User: The target is a retropepsin-like aspartic protease from an uncultured Duncaniella species. Where does this 64-residue minibinder sit on it?

Target: MTYKAYTLNLGRCPQSVISDIWVDYPLNPDTVLMPDDAVKCRGKWDTGCNMTCISPTVANSLCLPPGRHIEVKTPHGTTTSTNTVFVSLKIPNGQILPSVEVCIAHMVDADMLIGMDVISLGDFALTRNKYGEMIMSICMPPMMTVDFNPVAAEVNNGRL

Starting binder: MLDVKIFDKDGKEVKDMKYFANPEFLALRVEANGESVKIEYEKGQKIVPFKLNGKDYYAELEEV

A model of the two together, with the target as the first chain:
């Protein structure tokens, strides 16, 4: 089993988790390499998003045929209509997802939102290093569980 | 609106390829046998050569 990991230092006061991510037309399931014409995007990792989204500009630049028509609910109950497309994704850890259905959505500070459909494929951690800097790290497939409860209990009780 | 016809190197029309045109971006995507190619063309260009699955083709483009 091969684990693919990636770590990004976000600094002390990050406003969001943004990484590079590569997007292209859907690939054969046996594909191990991303095409040279893949679009490099600023991807915002968003646990509040169920379905990964790309901007209309990215979808158009890849000349992707529209997929199904869907309605998307916001947390505030607002419903909007959009289309899906199928894409391949290369995650910064090197993991290639050859065919992912994503929605097309306008966004302000990123080219795409990386949602729980992708995040849940592995471990996703936001922690702080000894300098107080926020560290984002992922691993696919999942490698470990982090549970602070027993460690915190031992520290609080003076046992550590 | 863009009309697209695809021909092999001998000039025979190929009708079993899927395509999607995005004239706003002057681009065409053609797909066959699990492989696709994005073809960029110039405004007003009527003949666009391309290669797919190791073979040579061309697309005839007509704005409607």
């Amino acid at each position: 089993m091969t684990y693919k990991a990636y770590t990004l230092n976000l600094g002390r006061c990050p406003q969001s988790v943004i990484s590079d991510i590569w997007v292209d037309y859907p690939l054969n399931p046996d594909t191990v390499l991303m095409p040279d014409d893949a679009v490099k995007c600023r991807g915002k990792w968003d646990t509040g998003c169920n379905m990964t989204c790309i901007s209309p500009t990215v979808a158009n630049s890849l000349c992707l045929p529209p997929g199904r028509h869907i309605e998307v609910k916001t947390p505030h109950g607002t419903t909007t209509s959009t289309n899906t497309v199928f894409v391949s994704l290369k995650i910064p850890n090197g993991q290639i997802l050859p065919s992912v259905e994503v929605c097309i959505a306008h966004m302000v500070d990123a080219d795409m939102l990386i949602g729980m459909d992708v995040i849940s494929l592995g471990d996703f951690a936001l922690t702080r290093n000894k300098y107080g800097e926020m560290i984002m790290s992922i691993c696919m497939p999942p490698m470990m569980t982090v549970d602070f409860n027993p460690v915190a209990a031992e520290v609080n009780n003076g046992r550590l | 609106m863009l009309d697209v016809k695809i021909f092999d190197k001998d000039g025979k029309e190929v009708k079993d390829m899927k395509y999607f045109a995005n004239p706003e971006f002057l681009a065409l995507r053609v797909e066959a046998n699990g492989e696709s190619v994005k073809i960029e063309y110039e405004k007003g260009q009527k003949i666009v050569p391309f290669k797919l699955n190791g073979k040579d083709y061309y697309a005839e483009l007509e704005e409607v």

Model: It covers target Asn60 to Pro66, where a helix runs into a loop, along with nearby target Tyr25. The binder meets this site with three strands and a loop. All structures here, and all gains, losses and ties, are computed rather than measured. Each variant is compared with the parent, the best design so far.

User: What does Lys38→Asp do in the binder?

Model: Lys38, on strand 4, hydrogen-bonds to the backbone of target Ser61 and rests against Cys63. The variant is a poorer predicted binder, with no reliable pose. Aspartate is shorter and cannot donate that hydrogen bond, which may explain the loss.

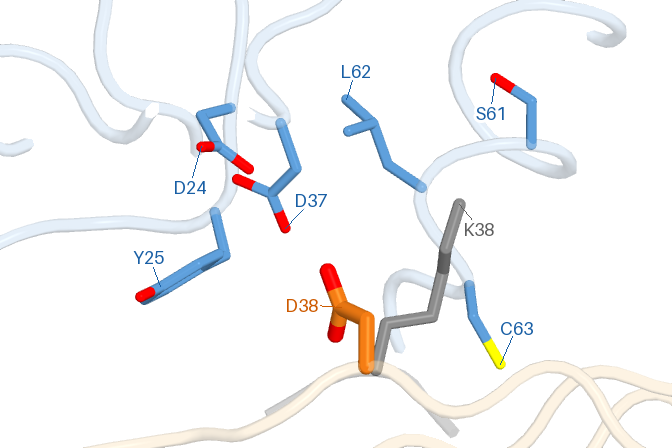
Lys38→Asp laid onto the parent's pose near target Ser61 and Cys63, with the old side chain gray, the new one orange and target residues blue. In every panel, a dashed line is a polar contact in that particular model; some don't hold up in repeat predictions, and the text doesn't count them.

User: And Phe20→Pro?

Model: Phe20, on strand 2, lies across target Cys63, Leu64, Pro65 and Pro66. The substitution is expected to reduce affinity. The binder's placement becomes uncertain, probably because proline removes a broad contact surface and disturbs the strand.

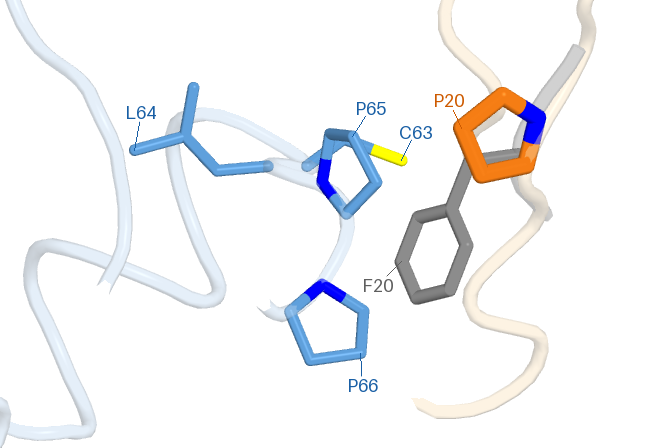
Phe20→Pro overlaid on the parent's pose beside target Cys63 to Pro66.

User: What about Phe20→Gln + Phe25→Leu + Leu28→Ala + Arg29→Tyr?

Model: Binder Phe20 covers the target loop, Phe25 meets target Asn60, and Leu28 grazes target Cys63. Binder Arg29 touches target Tyr25 and Cys63 and hydrogen-bonds to the backbone of Leu62 and Cys63. This variant scores below the parent. No dependable pose emerges, and no single substitution can be blamed.

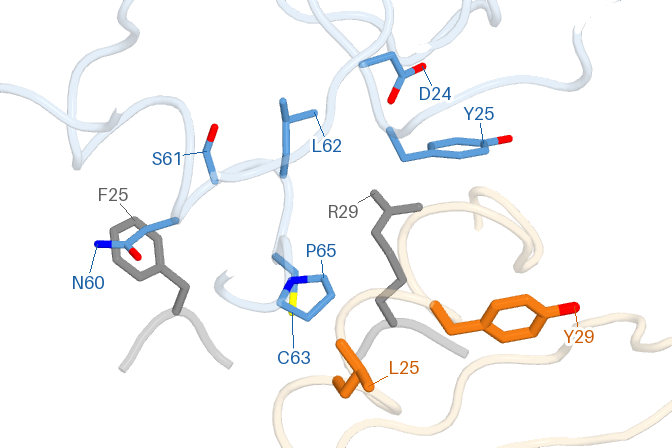
Arg29→Tyr and Phe25→Leu on the parent's pose, near target Tyr25, Asn60 and Cys63.

User: How does Ala27→Leu fare?

Model: Ala27, on strand 3, touches target Cys63. The modelled interface improves, and this becomes the parent. Leucine reaches target Ser61 as well, while binder Arg29 gains a salt bridge to target Asp24. The larger hydrophobic side chain plausibly fills space that alanine leaves open.

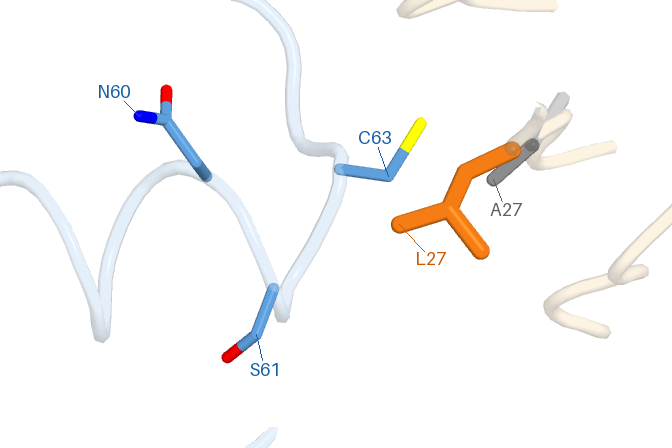
Ala27→Leu beside target Asn60, Ser61 and Cys63.

User: What happens with Phe20→Tyr?

Model: Phe20 spans target Cys63 to Pro66. Predicted binding is about the same, so the parent stays. Tyrosine covers the same residues, suggesting that the ring does the work and the hydroxyl adds little.

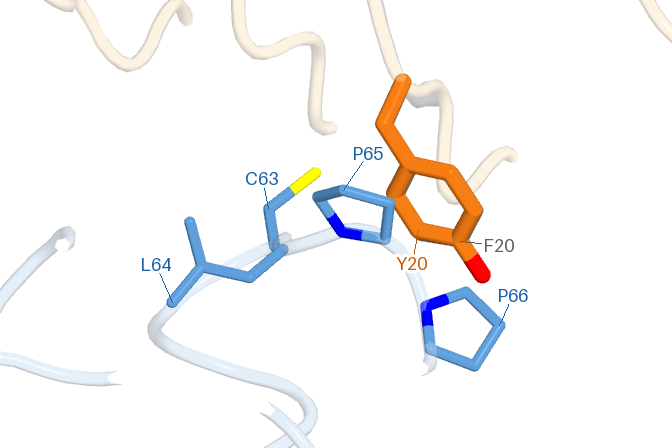
Phe20→Tyr beside target Cys63 to Pro66.

User: And Phe20→Tyr + Asn22→Ser + Leu28→Phe + Glu40→Lys?

Model: Phe20 lies on the target loop. In this parent, Asn22 only brushes target Asn60 and Cys63, binder Leu28 grazes that cysteine, and binder Glu40 has no lasting contact. The variant is a better predicted binder, and all four substitutions carry forward.

Ser22 hydrogen-bonds to the backbone of target Asn60, Tyr20 covers target Leu64 to Pro66, and binder Phe28 and Lys40 make little or no contact. Binder Phe25 gains target Thr57, and binder Glu31 hydrogen-bonds to target Tyr25, although binder Arg29 and Lys38 lose some packing. Serine may contribute, but its effect is not isolated here.

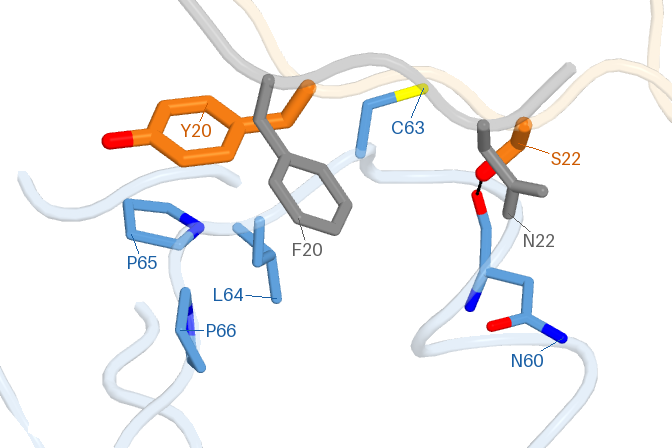
Phe20→Tyr and Asn22→Ser with target Asn60 and Cys63 to Pro66.

User: What does Leu26→Pro do?

Model: Leu26 sits in the binder's loop without persistent target contact. The variant scores far above the parent and replaces it. Proline makes no steady contact either, but binder Pro23 and Glu24 now lean on target Asn60. Its restricted backbone may hold the loop in a shape that suits the target helix.

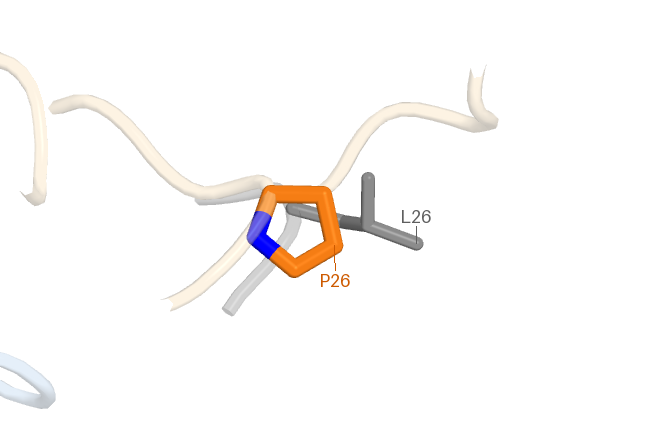
Leu26→Pro, with no target residue close enough to draw.

User: How about Tyr20→Asn + Ser22→Asp + Leu27→Arg + Arg29→Tyr?

Model: Tyr20 covers the target loop, Ser22 bonds to target Asn60, Leu27 meets target Ser61, and Arg29 links target Asp24, Tyr25, Leu62 and Cys63. The modelled interface deteriorates sharply, leaving no trustworthy pose. Packing and polar bonds probably both suffer, though the individual effects cannot be separated.

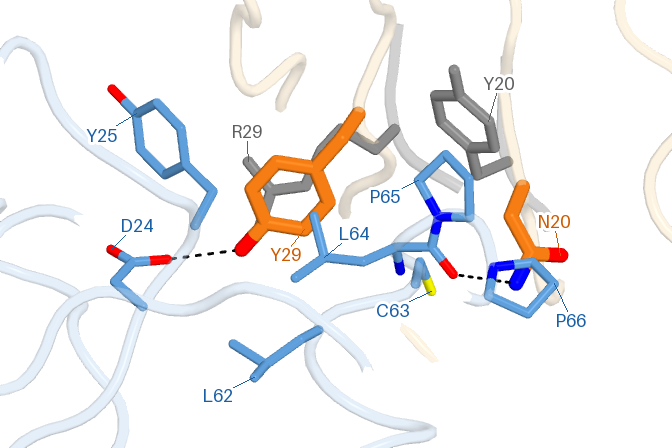
Arg29→Tyr and Tyr20→Asn with target Asp24, Tyr25 and Leu62 to Pro66.

User: And Phe25→Trp?

Model: Binder Phe25 nestles against Thr57, Asn60 and Ser61 of the target helix. Tryptophan is expected to reduce affinity greatly. It touches the same residues, but binder Arg29 loses its bonds to target Asp24 and Leu62, and binder Glu31 its hydrogen bond to target Tyr25. The bulkier ring may shift the binder, and new salt bridges from binder Lys38 to target Asp24 and Asp37 apparently do not compensate.

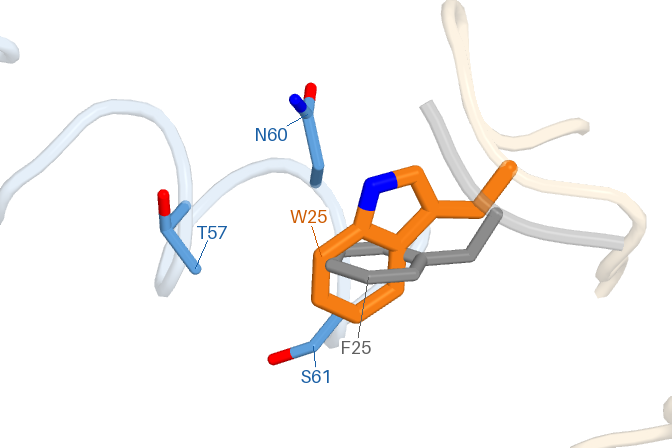
Phe25→Trp beside target Thr57, Asn60 and Ser61.

User: What about Arg29→Gln?

Model: Arg29, on strand 3, pairs with target Asp24, lies against Tyr25 and Cys63, and bonds to the backbone of Leu62 and Cys63. The variant is a far poorer predicted binder and cannot be placed reliably. Shorter, neutral glutamine presumably cannot span these partners or replace the charge.

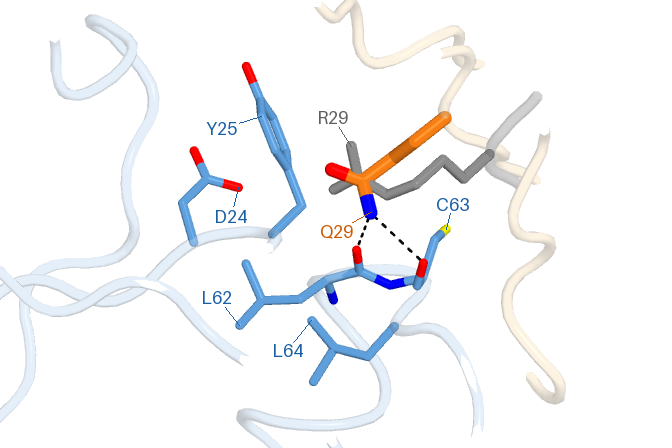
Arg29→Gln with target Asp24, Tyr25, Leu62 and Cys63.

User: What comes of Ser22→Tyr + Glu24→Leu + Phe25→Ser + Arg29→Lys?

Model: Binder Ser22 and Glu24 hydrogen-bond to target Asn60, Phe25 covers the target helix, and Arg29 bridges target Asp24 and the Leu62–Cys63 backbone. The combination scores far below the parent, without a convincing pose. Lysine keeps the positive charge, but the simultaneous loop substitutions prevent judging it alone.

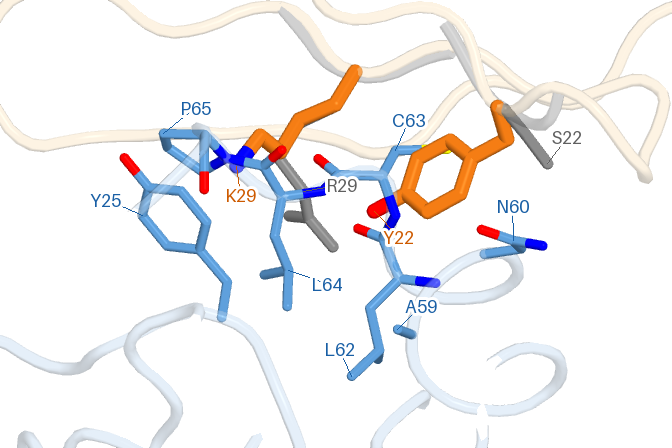
Arg29→Lys and Ser22→Tyr on the parent's pose, near target Tyr25, Asn60 and Cys63.

User: How does Pro23→Leu fare?

Model: Pro23, in the binder's loop, rests on target Asn60. The modelled interface deteriorates. Leucine only skims that residue, and losing proline may also loosen the loop.

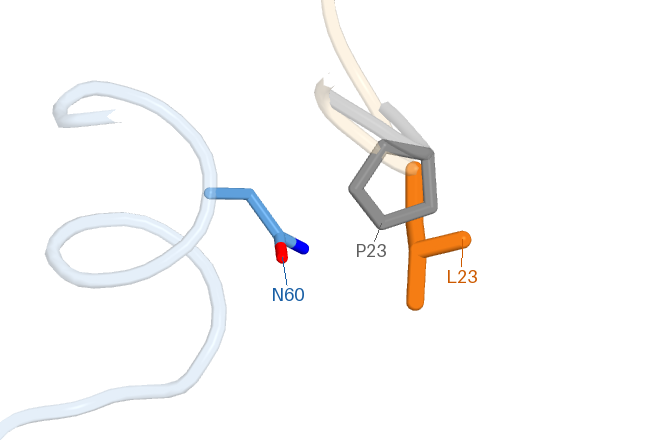
Pro23→Leu beside target Asn60.

User: And Phe25→Tyr?

Model: The parent's ring sits against target Thr57, Asn60 and Ser61. A large reduction in affinity is expected. Tyrosine keeps the latter two but loses Thr57, perhaps because its hydroxyl fits poorly there. As with tryptophan, there seems to be little room for anything larger than phenylalanine.

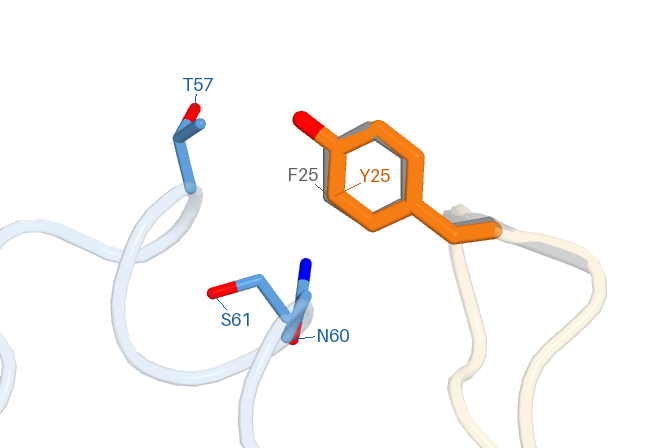
Phe25→Tyr with target Thr57, Asn60 and Ser61.

User: What does Ser36→Val do?

Model: Ser36, on strand 4, touches target Tyr25. Valine makes a much poorer predicted binder. That contact survives, but binder Tyr20 loses target Leu64 and Pro66, and target Asp24 trades binder Arg29 for Lys38. The branched side chain may nudge the binder out of alignment, despite some new contacts.

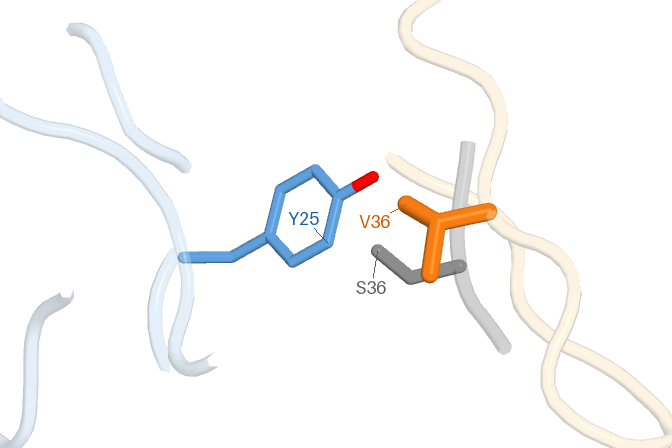
Ser36→Val beside target Tyr25.

User: What about Ser22→Asn?

Model: Ser22 hydrogen-bonds to the backbone of target Asn60. Restoring the starting residue scores far below the parent, and the pose becomes uncertain. Earlier designs accommodate asparagine, so the need for compact serine may depend on the present loop shape.

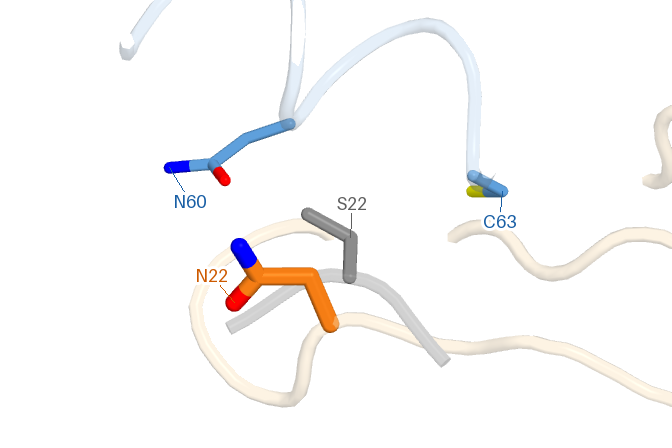
Ser22→Asn with target Asn60 and Cys63.

User: And Phe28→Met?

Model: Phe28, on strand 3, has only glancing contact with target Cys63. The modelled interface deteriorates greatly. Methionine grazes the same residue, while binder Tyr20 loses target Pro66 and binder Lys38 loses target Leu62. Its own contacts do not explain the drop; the ring may support the binder's fold.

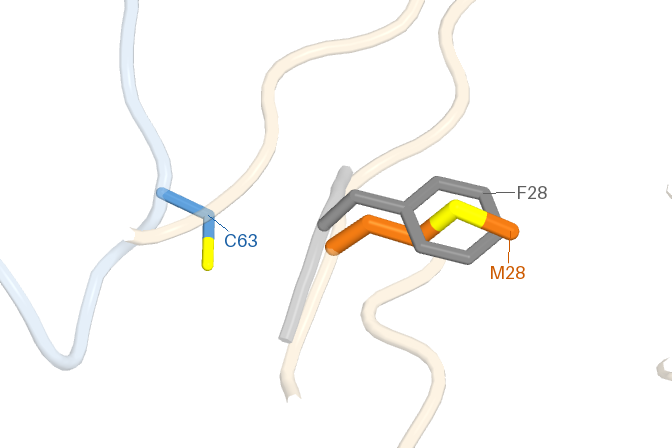
Phe28→Met near target Cys63.

User: Which design comes out best overall?

Model: The one carrying Phe20→Tyr + Asn22→Ser + Leu26→Pro + Ala27→Leu + Leu28→Phe + Glu40→Lys. It is a far better predicted binder than the start, with a confidently modelled interface.

Final binder: MLDVKIFDKDGKEVKDMKYYASPEFPLFRVEANGESVKIKYEKGQKIVPFKLNGKDYYAELEEV

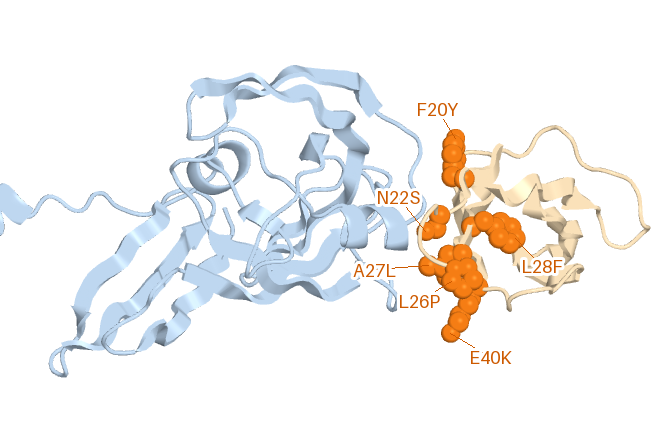
The final complex, with the target pale blue, the binder pale orange and side chains that differ from the start as orange spheres.

User: What does this target want from a binder?

Model: The predictions favor arginine at binder position 29, with the reach and charge to join target Asp24 to the Leu62–Cys63 backbone. They also favor an aromatic ring at 20, phenylalanine or tyrosine, over target Leu64 to Pro66, and leucine at 27 against target Ser61. Binder Lys38 bonds to that serine's backbone, while binder Glu31 and a small Ser36 meet target Tyr25.

Around target Asn60, the preferred binder loop has Ser22 and Glu24 for hydrogen bonds, Pro23 and Phe25 for packing, and Pro26, probably for shape. Binder Phe28 is also favored despite hardly reaching the target.

The predictions argue against proline at binder position 20, larger rings at 25, glutamine at 29, valine at 36, aspartate at 38 and, in the final loop, asparagine at 22 or leucine at 23. Even a substitution that keeps its own contacts can reduce predicted affinity, so the whole interface needs checking.